# Nanobody swaps against a DUF2147 domain-containing protein

Target, a DUF2147 domain-containing protein: MHKRSWIALALAAATSAAMAQATPQGLWRTIDDETGKEKSLVRIVDNAGVFGGRIEKLLDPSKQDAKCDKCSDARKGQPVLGMTIIENVRKNADEPYWDGGTILDPNNGKSYRVRLTPKDGGKTLEVRGFIGPFYRNQTWQRVE

Starting nanobody, numbered sequentially rather than by an antibody scheme: EVQLVESGGGLVQAGGSLRLSCVASGISIKYVPLAWYRQPPGNERDWVATILEDQIAYADSVKGRFTVSRDNAKNTLYLQMNSLEPEDTATYYCWDEFRDIWGQGTLVTVSS

In silico complex, binder last:
């Protein structure tokens, strides 16, 4: 005879992101600094501690067929859409950022040393490109 | 089309001052690394100074005598040159590093 219904509490395993440091992994919206317009979506993935990023979407309808004409490596003349632009970035041992890799600018075909720093609880990513002893920051917005 | 146009060069006596200008068109100088280079007669181009946003660096040979600045509203980069010496004689160029674009240069002659 069935005597009682047990209420199964669904334990939501809330593995709180508040206990884990945010990483650069994700989908990020980029902005053209000169125009202020949305430029692309870049997907950054963690492959066994090595972070890479590729352009997953171009947000300017007029740029969908853009190619890296000025690239000097195997990317020369290849479509910008789908291109790997961030390579070999790793967590710095003692600092709250990822570095040691590069970012390609498809517009001029040049690669720069890069530092990636999650900010605002992981909602934004500071992307610091190094130009000799100087640097330039961009802020990317998390989409996913 | 991106252009850089230098001006303000001329003949000046040692100890004097000049201010060079580099007017940019087709870009906003606010967002780009811009540099001054100089080419003494018969020599290679030498780096003088670079500005990116609020970051400025100078070659040792010009520190304390030269000052880089810019006016974003006029889209113009400046080089203030004080205490000029004969070895400062050169053609001075501005350079957009992102686009690898040079101006045509302006000649500075410092007489003793």
């Amino acid at each position: 005879m069935h005597k009682r219904s047990w209420i199964a509490l669904a334990l939501a395993a809330a593995t709180s992101a508040a206990m884990a440091q945010a990483t650069p992994q994700g989908l990020w919206r980029t902005i053209d600094d000169e125009t202020g317009k949305e430029k692309s979506l870049v997907r950054i993935v963690d492959n066994a501690g090595v972070f890479g990023g590729r352009i997953e979407k171009l947000l300017d309808p007029s740029k969908q067929d853009a190619k890296c004409d000025k690239c000097s490596d195997a990317r020369k003349g290849q479509p910008v859409l789908g291109m790997t632009i961030i390579e070999n970035v790793r967590k710095n041992a003692d600092e709250p950022y990822w570095d040691g890799g590069t970012i390609l600018d498809p517009n001029n075909g040049k690669s720069y040393r890069v530092r990636l720093t999650p900010k605002d609880g992981g909602k934004t990513l500071e992307v610091r490109g190094f130009i000799g002893p100087f640097y330039r920051n961009q802020t990317w917005q998390r989409v996913e | 089309e991106v252009q850089l146009v230098e001006s303000g060069g001329g003949l000046v006596q040692a100890g004097g001052s000049l201010r060079l200008s580099c007017v940019a068109s087709g870009i906003s100088i606010k967002y780009v690394p811009l540099a001054w280079y100089r080419q003494p007669p018969g020599n290679e181009r030498d780096w003088v100074a670079t500005i990116l946003e609020d970051q400025i660096a100078y070659a040792d040979s010009v520190k304390g005598r030269f000052t880089v600045s810019r006016d974003n509203a006029k889209n113009t980069l400046y080089l203030q040159m004080n205490s000029l010496e004969p070895e400062d004689t050169a053609t001075y160029y501005c350079w957009d590093e992102f686009r690898d674009i040079w101006g045509q240069g302006t000649l500075v002659t410092v007489s003793s």

All structures and changes in binding described here were computed, not measured.

## Round 1: T50L

T50L, in the nanobody's CDR2, was predicted to be neutral. With either threonine or the larger, more hydrophobic leucine, the binder could not be placed reliably on the target, so there were no contacts to compare. The starting design remained the reference.

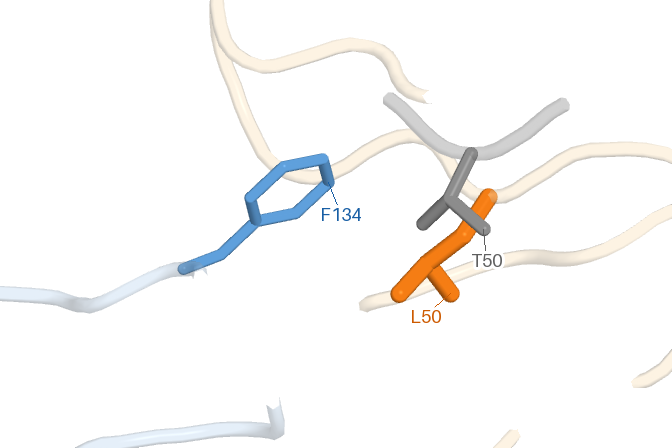
T50L near target F134, with the old side chain in gray, the new one in orange and target residues in blue. Here and below, any dashes link polar atoms that lie close in one sampled model; a bond that most other predictions lack is treated as absent in the text.

## Round 2: P33M

The calculation favored P33M, in CDR1. The previously uncertain complex now had a defined arrangement, with the methionine resting against target I131 and F134. Its long, flexible, nonpolar side chain probably reached a hydrophobic patch that proline's compact ring covered poorly. This design became the reference.

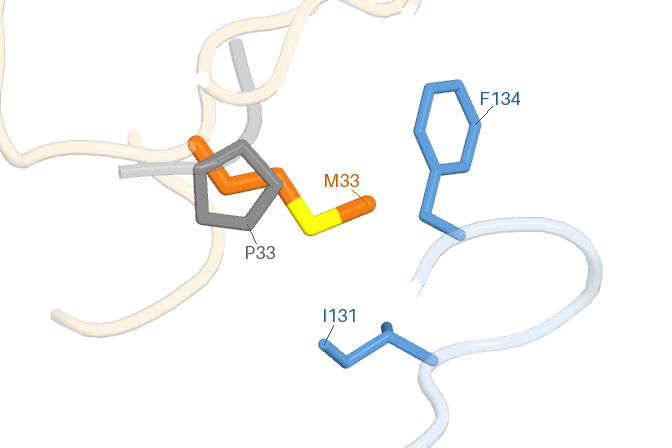
P33M with target I131 and F134.

## Round 3: E97Y and F98I

Together, the CDR3 swaps E97Y and F98I were predicted to be deleterious. Binder E97 had made a salt bridge and a backbone hydrogen bond to target K110, whereas tyrosine lay against target I131 instead. Binder F98 had contacted target I131 and R136 and made a backbone hydrogen bond to N108, while isoleucine only leaned on N108. Either set of losses could have been responsible, and neither swap was kept.

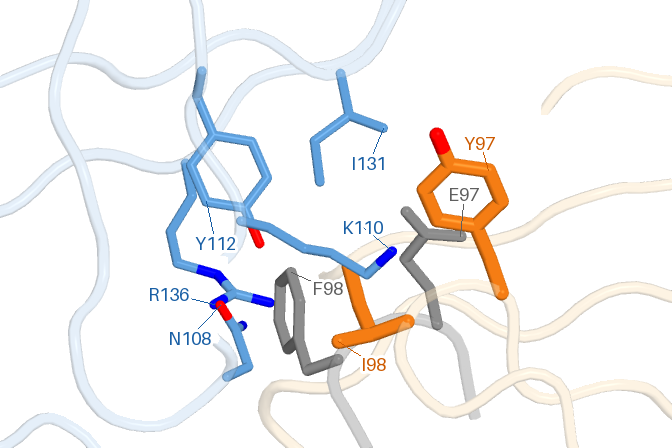
E97Y and F98I with target N108, K110, Y112, I131 and R136.

## Round 4: I56L and R99M

I56L in CDR2 and R99M in CDR3 were jointly predicted to be tolerated. Leucine grazed target F134 just as isoleucine had. Methionine gave up the arginine's salt bridge to target E34 and only brushed target K70. That salt bridge therefore seemed dispensable, although the paired swap could have masked a cost. The reference was unchanged.

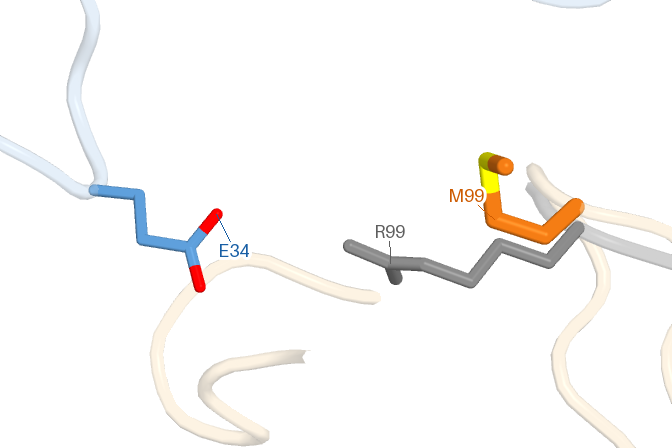
R99M with target E34.

## Round 5: V32A and M33P

The CDR1 pair V32A and M33P was disfavored by the calculation. Alanine lost the valine's faint contact with target E34. Proline only skimmed target I131, where methionine had covered both I131 and F134. A new salt bridge between binder E53 and target R136 did not compensate. Given round 2, losing methionine was the likelier cause, but the swaps were not separated here. Both were dropped.

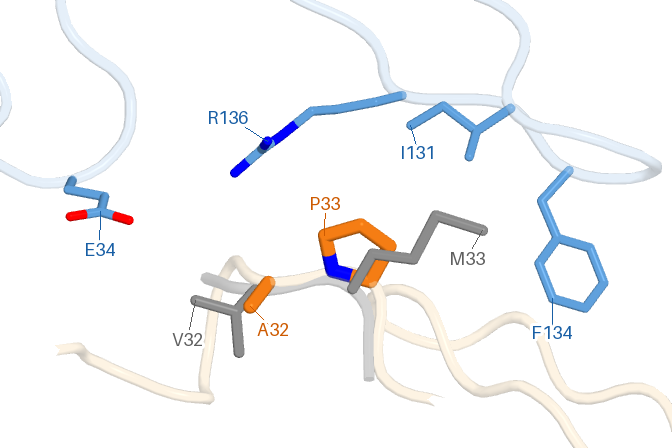
V32A and M33P with target E34, I131, F134 and R136.

## Round 6: F98I

On its own, F98I was predicted to be damaging. The phenylalanine's backbone hydrogen bond to target N108 and its packing against I131 and R136 gave way to marginal contacts with N108 and R136. The shorter, β-branched isoleucine apparently fitted this part of CDR3 less well, which could account for at least some of round 3. The reference kept F98.

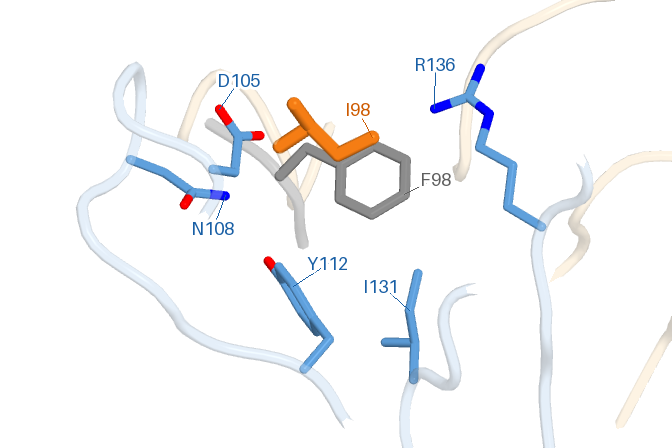
F98I with target D105, N108, Y112, I131 and R136.

## Round 7: M33I

M33I was predicted to be strongly deleterious. Methionine had lain across target I131 and F134, but with isoleucine the complex could no longer be modelled with confidence. Since both residues are hydrophobic, the position seemed to depend on methionine's length and unbranched shape as well. M33 stayed.

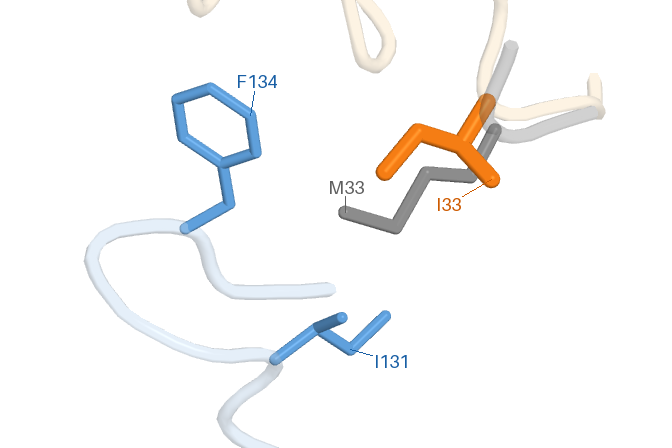
M33I with target I131 and F134.

## Round 8: F98E

The calculation treated F98E as neutral. Glutamate gave up the backbone hydrogen bond to target N108 and the ring's packing against I131 and R136, but formed a salt bridge with R136. Binder L52 also settled against that arginine. These gains plausibly offset the losses, a trade unavailable to isoleucine. With no net advantage, the reference stood.

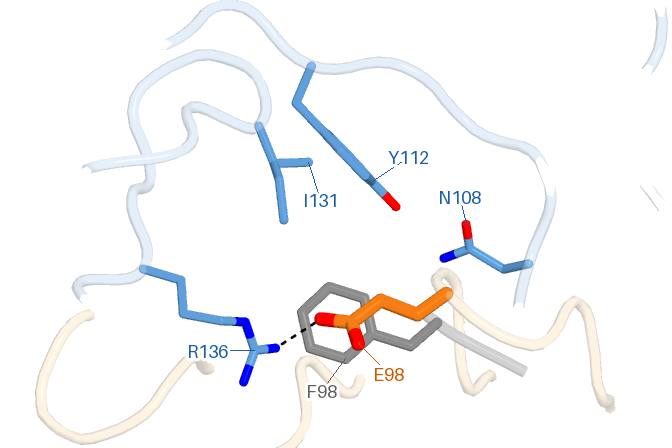
F98E with target N108, Y112, I131 and R136.

## Round 9: S28K and E53D

Combining S28K in CDR1 with E53D in CDR2 was predicted to be advantageous. Serine had made no lasting contact, and lysine only grazed target E34. Aspartate formed a salt bridge with target R136, which glutamate had merely brushed in the reference. Binder L52 also gained packing against R136, while binder F98 lost its contact with target I131.

The shorter acid may have held its charge in a better place, though the contribution of K28 was not isolated. Both swaps entered the new reference.

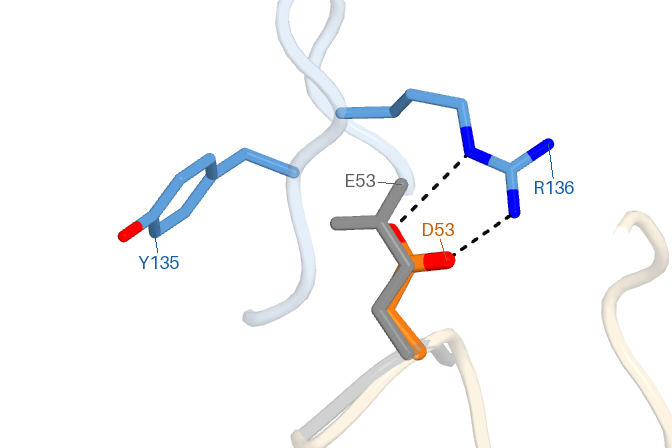
E53D with target Y135 and R136.

## Round 10: Y31N

Y31N, in CDR1, was disfavored by the calculation. Tyrosine had rested on the target loop residues D33 and E34 and made a backbone hydrogen bond to target R136. Asparagine retained only the E34 contact, and binder F98's return to target I131 did not make up the difference. The large ring may have helped seat CDR1 against the target loop, and Y31 was retained.

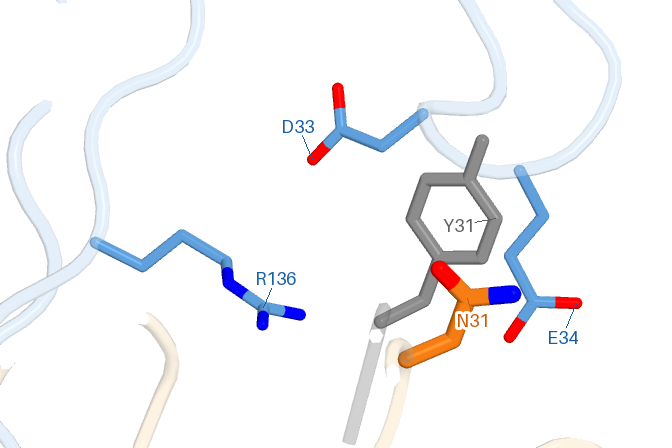
Y31N with target D33, E34 and R136.

## Round 11: D53I

A strongly damaging effect was predicted for D53I. The salt bridge to target R136 disappeared, and isoleucine found no persistent partner, although binder F98 again reached target I131. A nonpolar side chain cannot balance arginine's charge, so the result suggested that this ion pair mattered considerably. The reference kept D53.

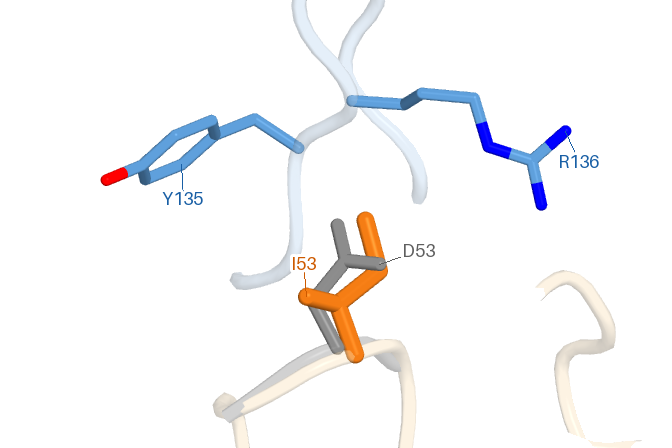
D53I with target Y135 and R136.

## Round 12: F98L

F98L was predicted to be deleterious. Leucine preserved the backbone hydrogen bond to target N108 and added packing against target Y112, but neighboring binder E97 lost its salt bridge to target K110. The cost may thus have been indirect, through a shift in CDR3. Like isoleucine, leucine replaced the ring without offering a compensating charge, and it was not adopted.

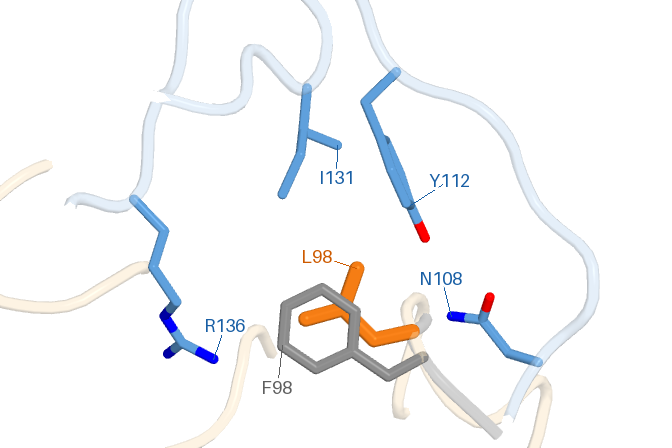
F98L with target N108, Y112, I131 and R136.

## Round 13: A57W

The calculation strongly disfavored A57W, in CDR2. The alanine had sat against target F134, and the tryptophan variant had no dependable binding arrangement. A site snug enough for a methyl group to touch the target probably had no room for an indole ring. A57 stayed in the reference.

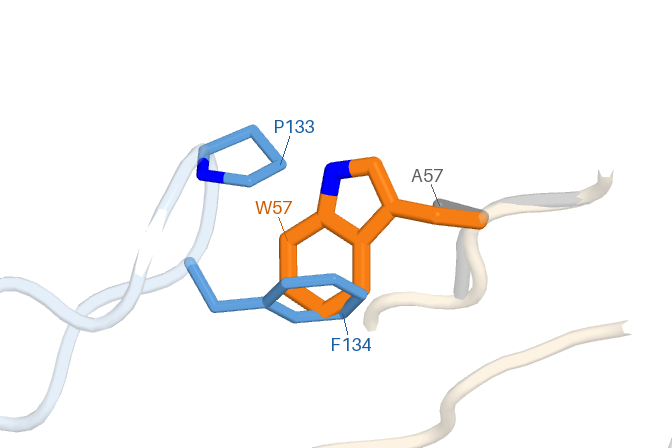
A57W, with the variant laid onto the earlier design's pose, beside target P133 and F134.

## Round 14: M33K

M33K was predicted to be severely damaging. Methionine's contacts with target I131 and F134 were replaced by an unresolved placement of the whole binder. Lysine is also long and unbranched, but it would bring a charge to a hydrophobic patch. Taken with proline and isoleucine, this suggested that the position needed both reach and nonpolar character. The swap was discarded.

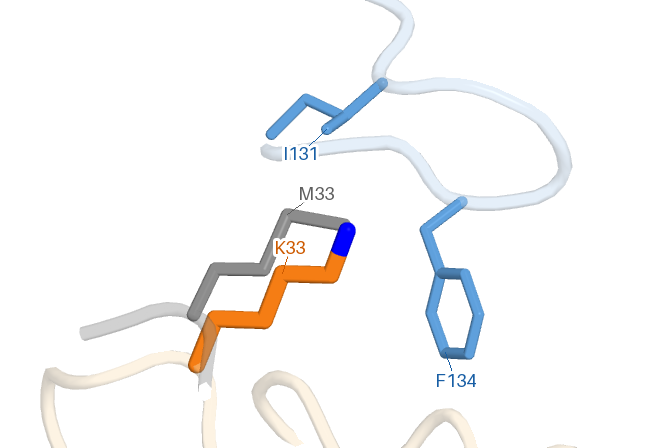
M33K with target I131 and F134.

## Round 15: V32A

Made alone, V32A was predicted to be beneficial. Valine and alanine each had only slight contact with target R136, but binder E97 and F98 both gained packing against target I131. The smaller residue may have let CDR3 settle closer to the target. This reinforced the suspicion that proline caused the loss in round 5, although the background had since changed. The design became the reference.

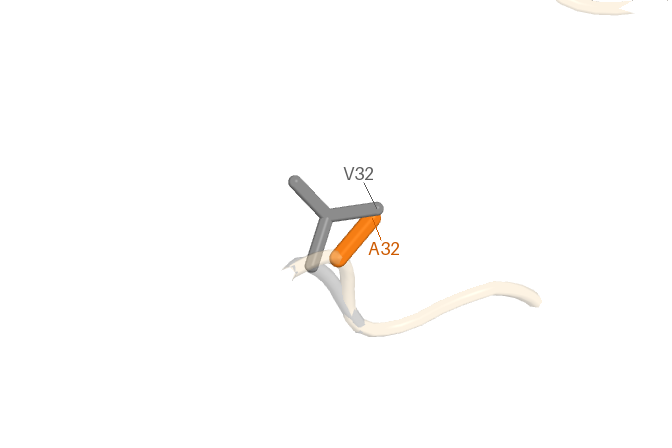
V32A, with no target residue close enough to be drawn.

## Round 16: A32D

A32D was disfavored by the calculation. Aspartate skimmed target R136 as alanine had, without forming a salt bridge. Elsewhere, binder E97 and D100 lost their salt bridges to target K110, and E97 left target I131. As with valine, a side chain larger than alanine seemed to disturb CDR3, and the charge may have repelled that loop's acids. A32 was kept.

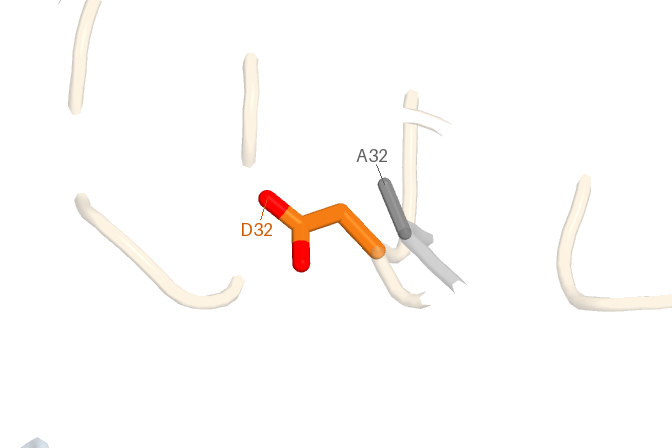
A32D, with no target residue near enough to be shown.

## Round 17: D53R

Reversing a charge with D53R was predicted to be highly deleterious. Arginine exchanged the salt bridge to target R136 for one to target D33, and binder Y31 lost its backbone hydrogen bond to R136. The new ion pair was apparently a poor substitute. Together with D53I, this pointed to a need for negative charge facing R136, and the reference was retained.

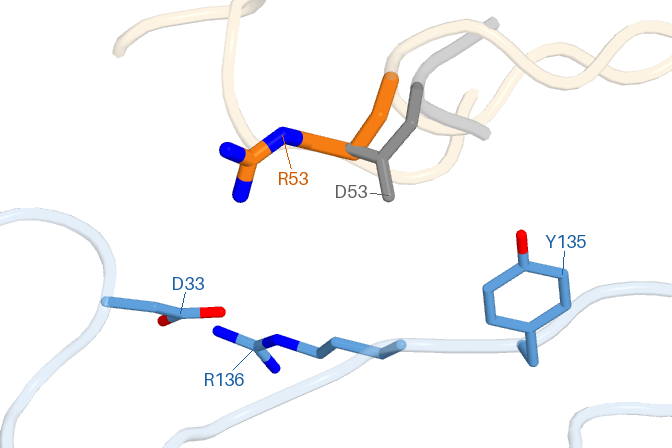
D53R with target D33, Y135 and R136.

## Round 18: Y31D and R99E

Y31D and R99E together were strongly disfavored by the calculation. Aspartate kept the tyrosine's contact with target E34 and its backbone hydrogen bond to R136. Neither residue at binder position 99 engaged the target consistently, but binder D100 lost its salt bridge to target K110.

These contact changes did not fully explain so large an effect. Added negative charge near target D33 and E34 may have contributed, but neither swap could be singled out, and neither was carried forward.

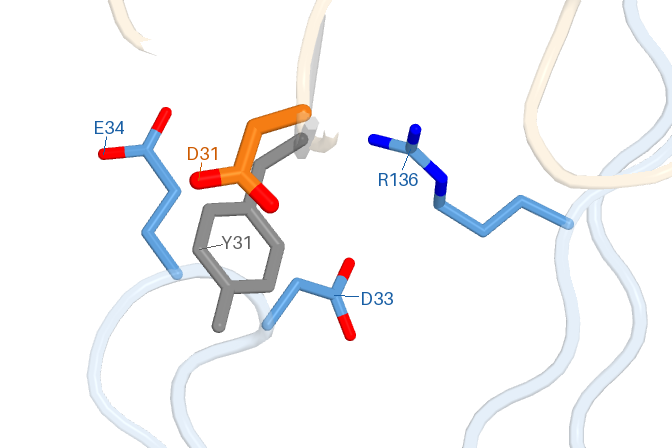
Y31D with target D33, E34 and R136.

## The final design

The best design was the reference from round 15, carrying S28K, V32A, P33M and E53D. It was predicted to bind far better than the starting nanobody, with a confidently modelled interface.

Final sequence: EVQLVESGGGLVQAGGSLRLSCVASGIKIKYAMLAWYRQPPGNERDWVATILDDQIAYADSVKGRFTVSRDNAKNTLYLQMNSLEPEDTATYYCWDEFRDIWGQGTLVTVSS

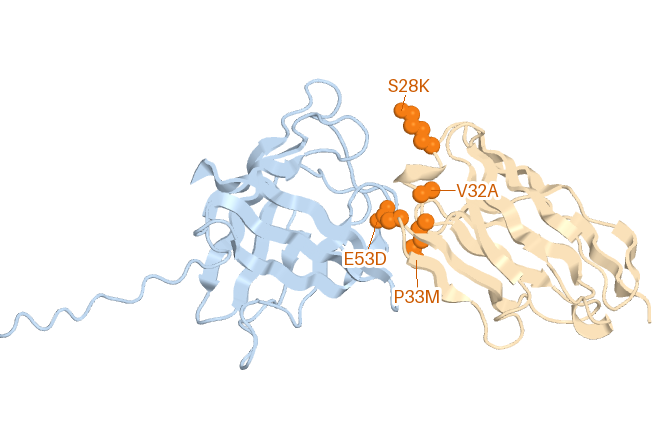
The whole final complex, with the target in pale blue, the binder in pale orange and side chains that differ from the start as orange spheres.

## What the predictions favored for this target

The predictions favored nonpolar cover for the target's strand residues I131 and F134, supplied by a long, flexible methionine at binder position 33. Proline, isoleucine and lysine all fared worse there. Binder T50, L52, Q55 and A57 also surrounded F134, with Q55 hydrogen bonding to the backbone of target Y135, though these were not all tested.

Acids were favored opposite two target basic residues. Binder D53 paired with R136, while binder E97 and D100 paired with K110. Designs that lost a salt bridge to K110 were consistently disfavored, even when the swap lay elsewhere.

Aromatic residues suited binder position 31, against target E34 and R136, and position 98, against target N108 and I131. Glutamate was a tolerated alternative at 98 in the E53 background. Small side chains were preferred at binder positions 32 and 57.

The calculations argued against bulk at binder position 57, aspartate at 32, isoleucine or arginine at 53, isoleucine or leucine at 98, asparagine at 31, and acids at 31 and 99 together.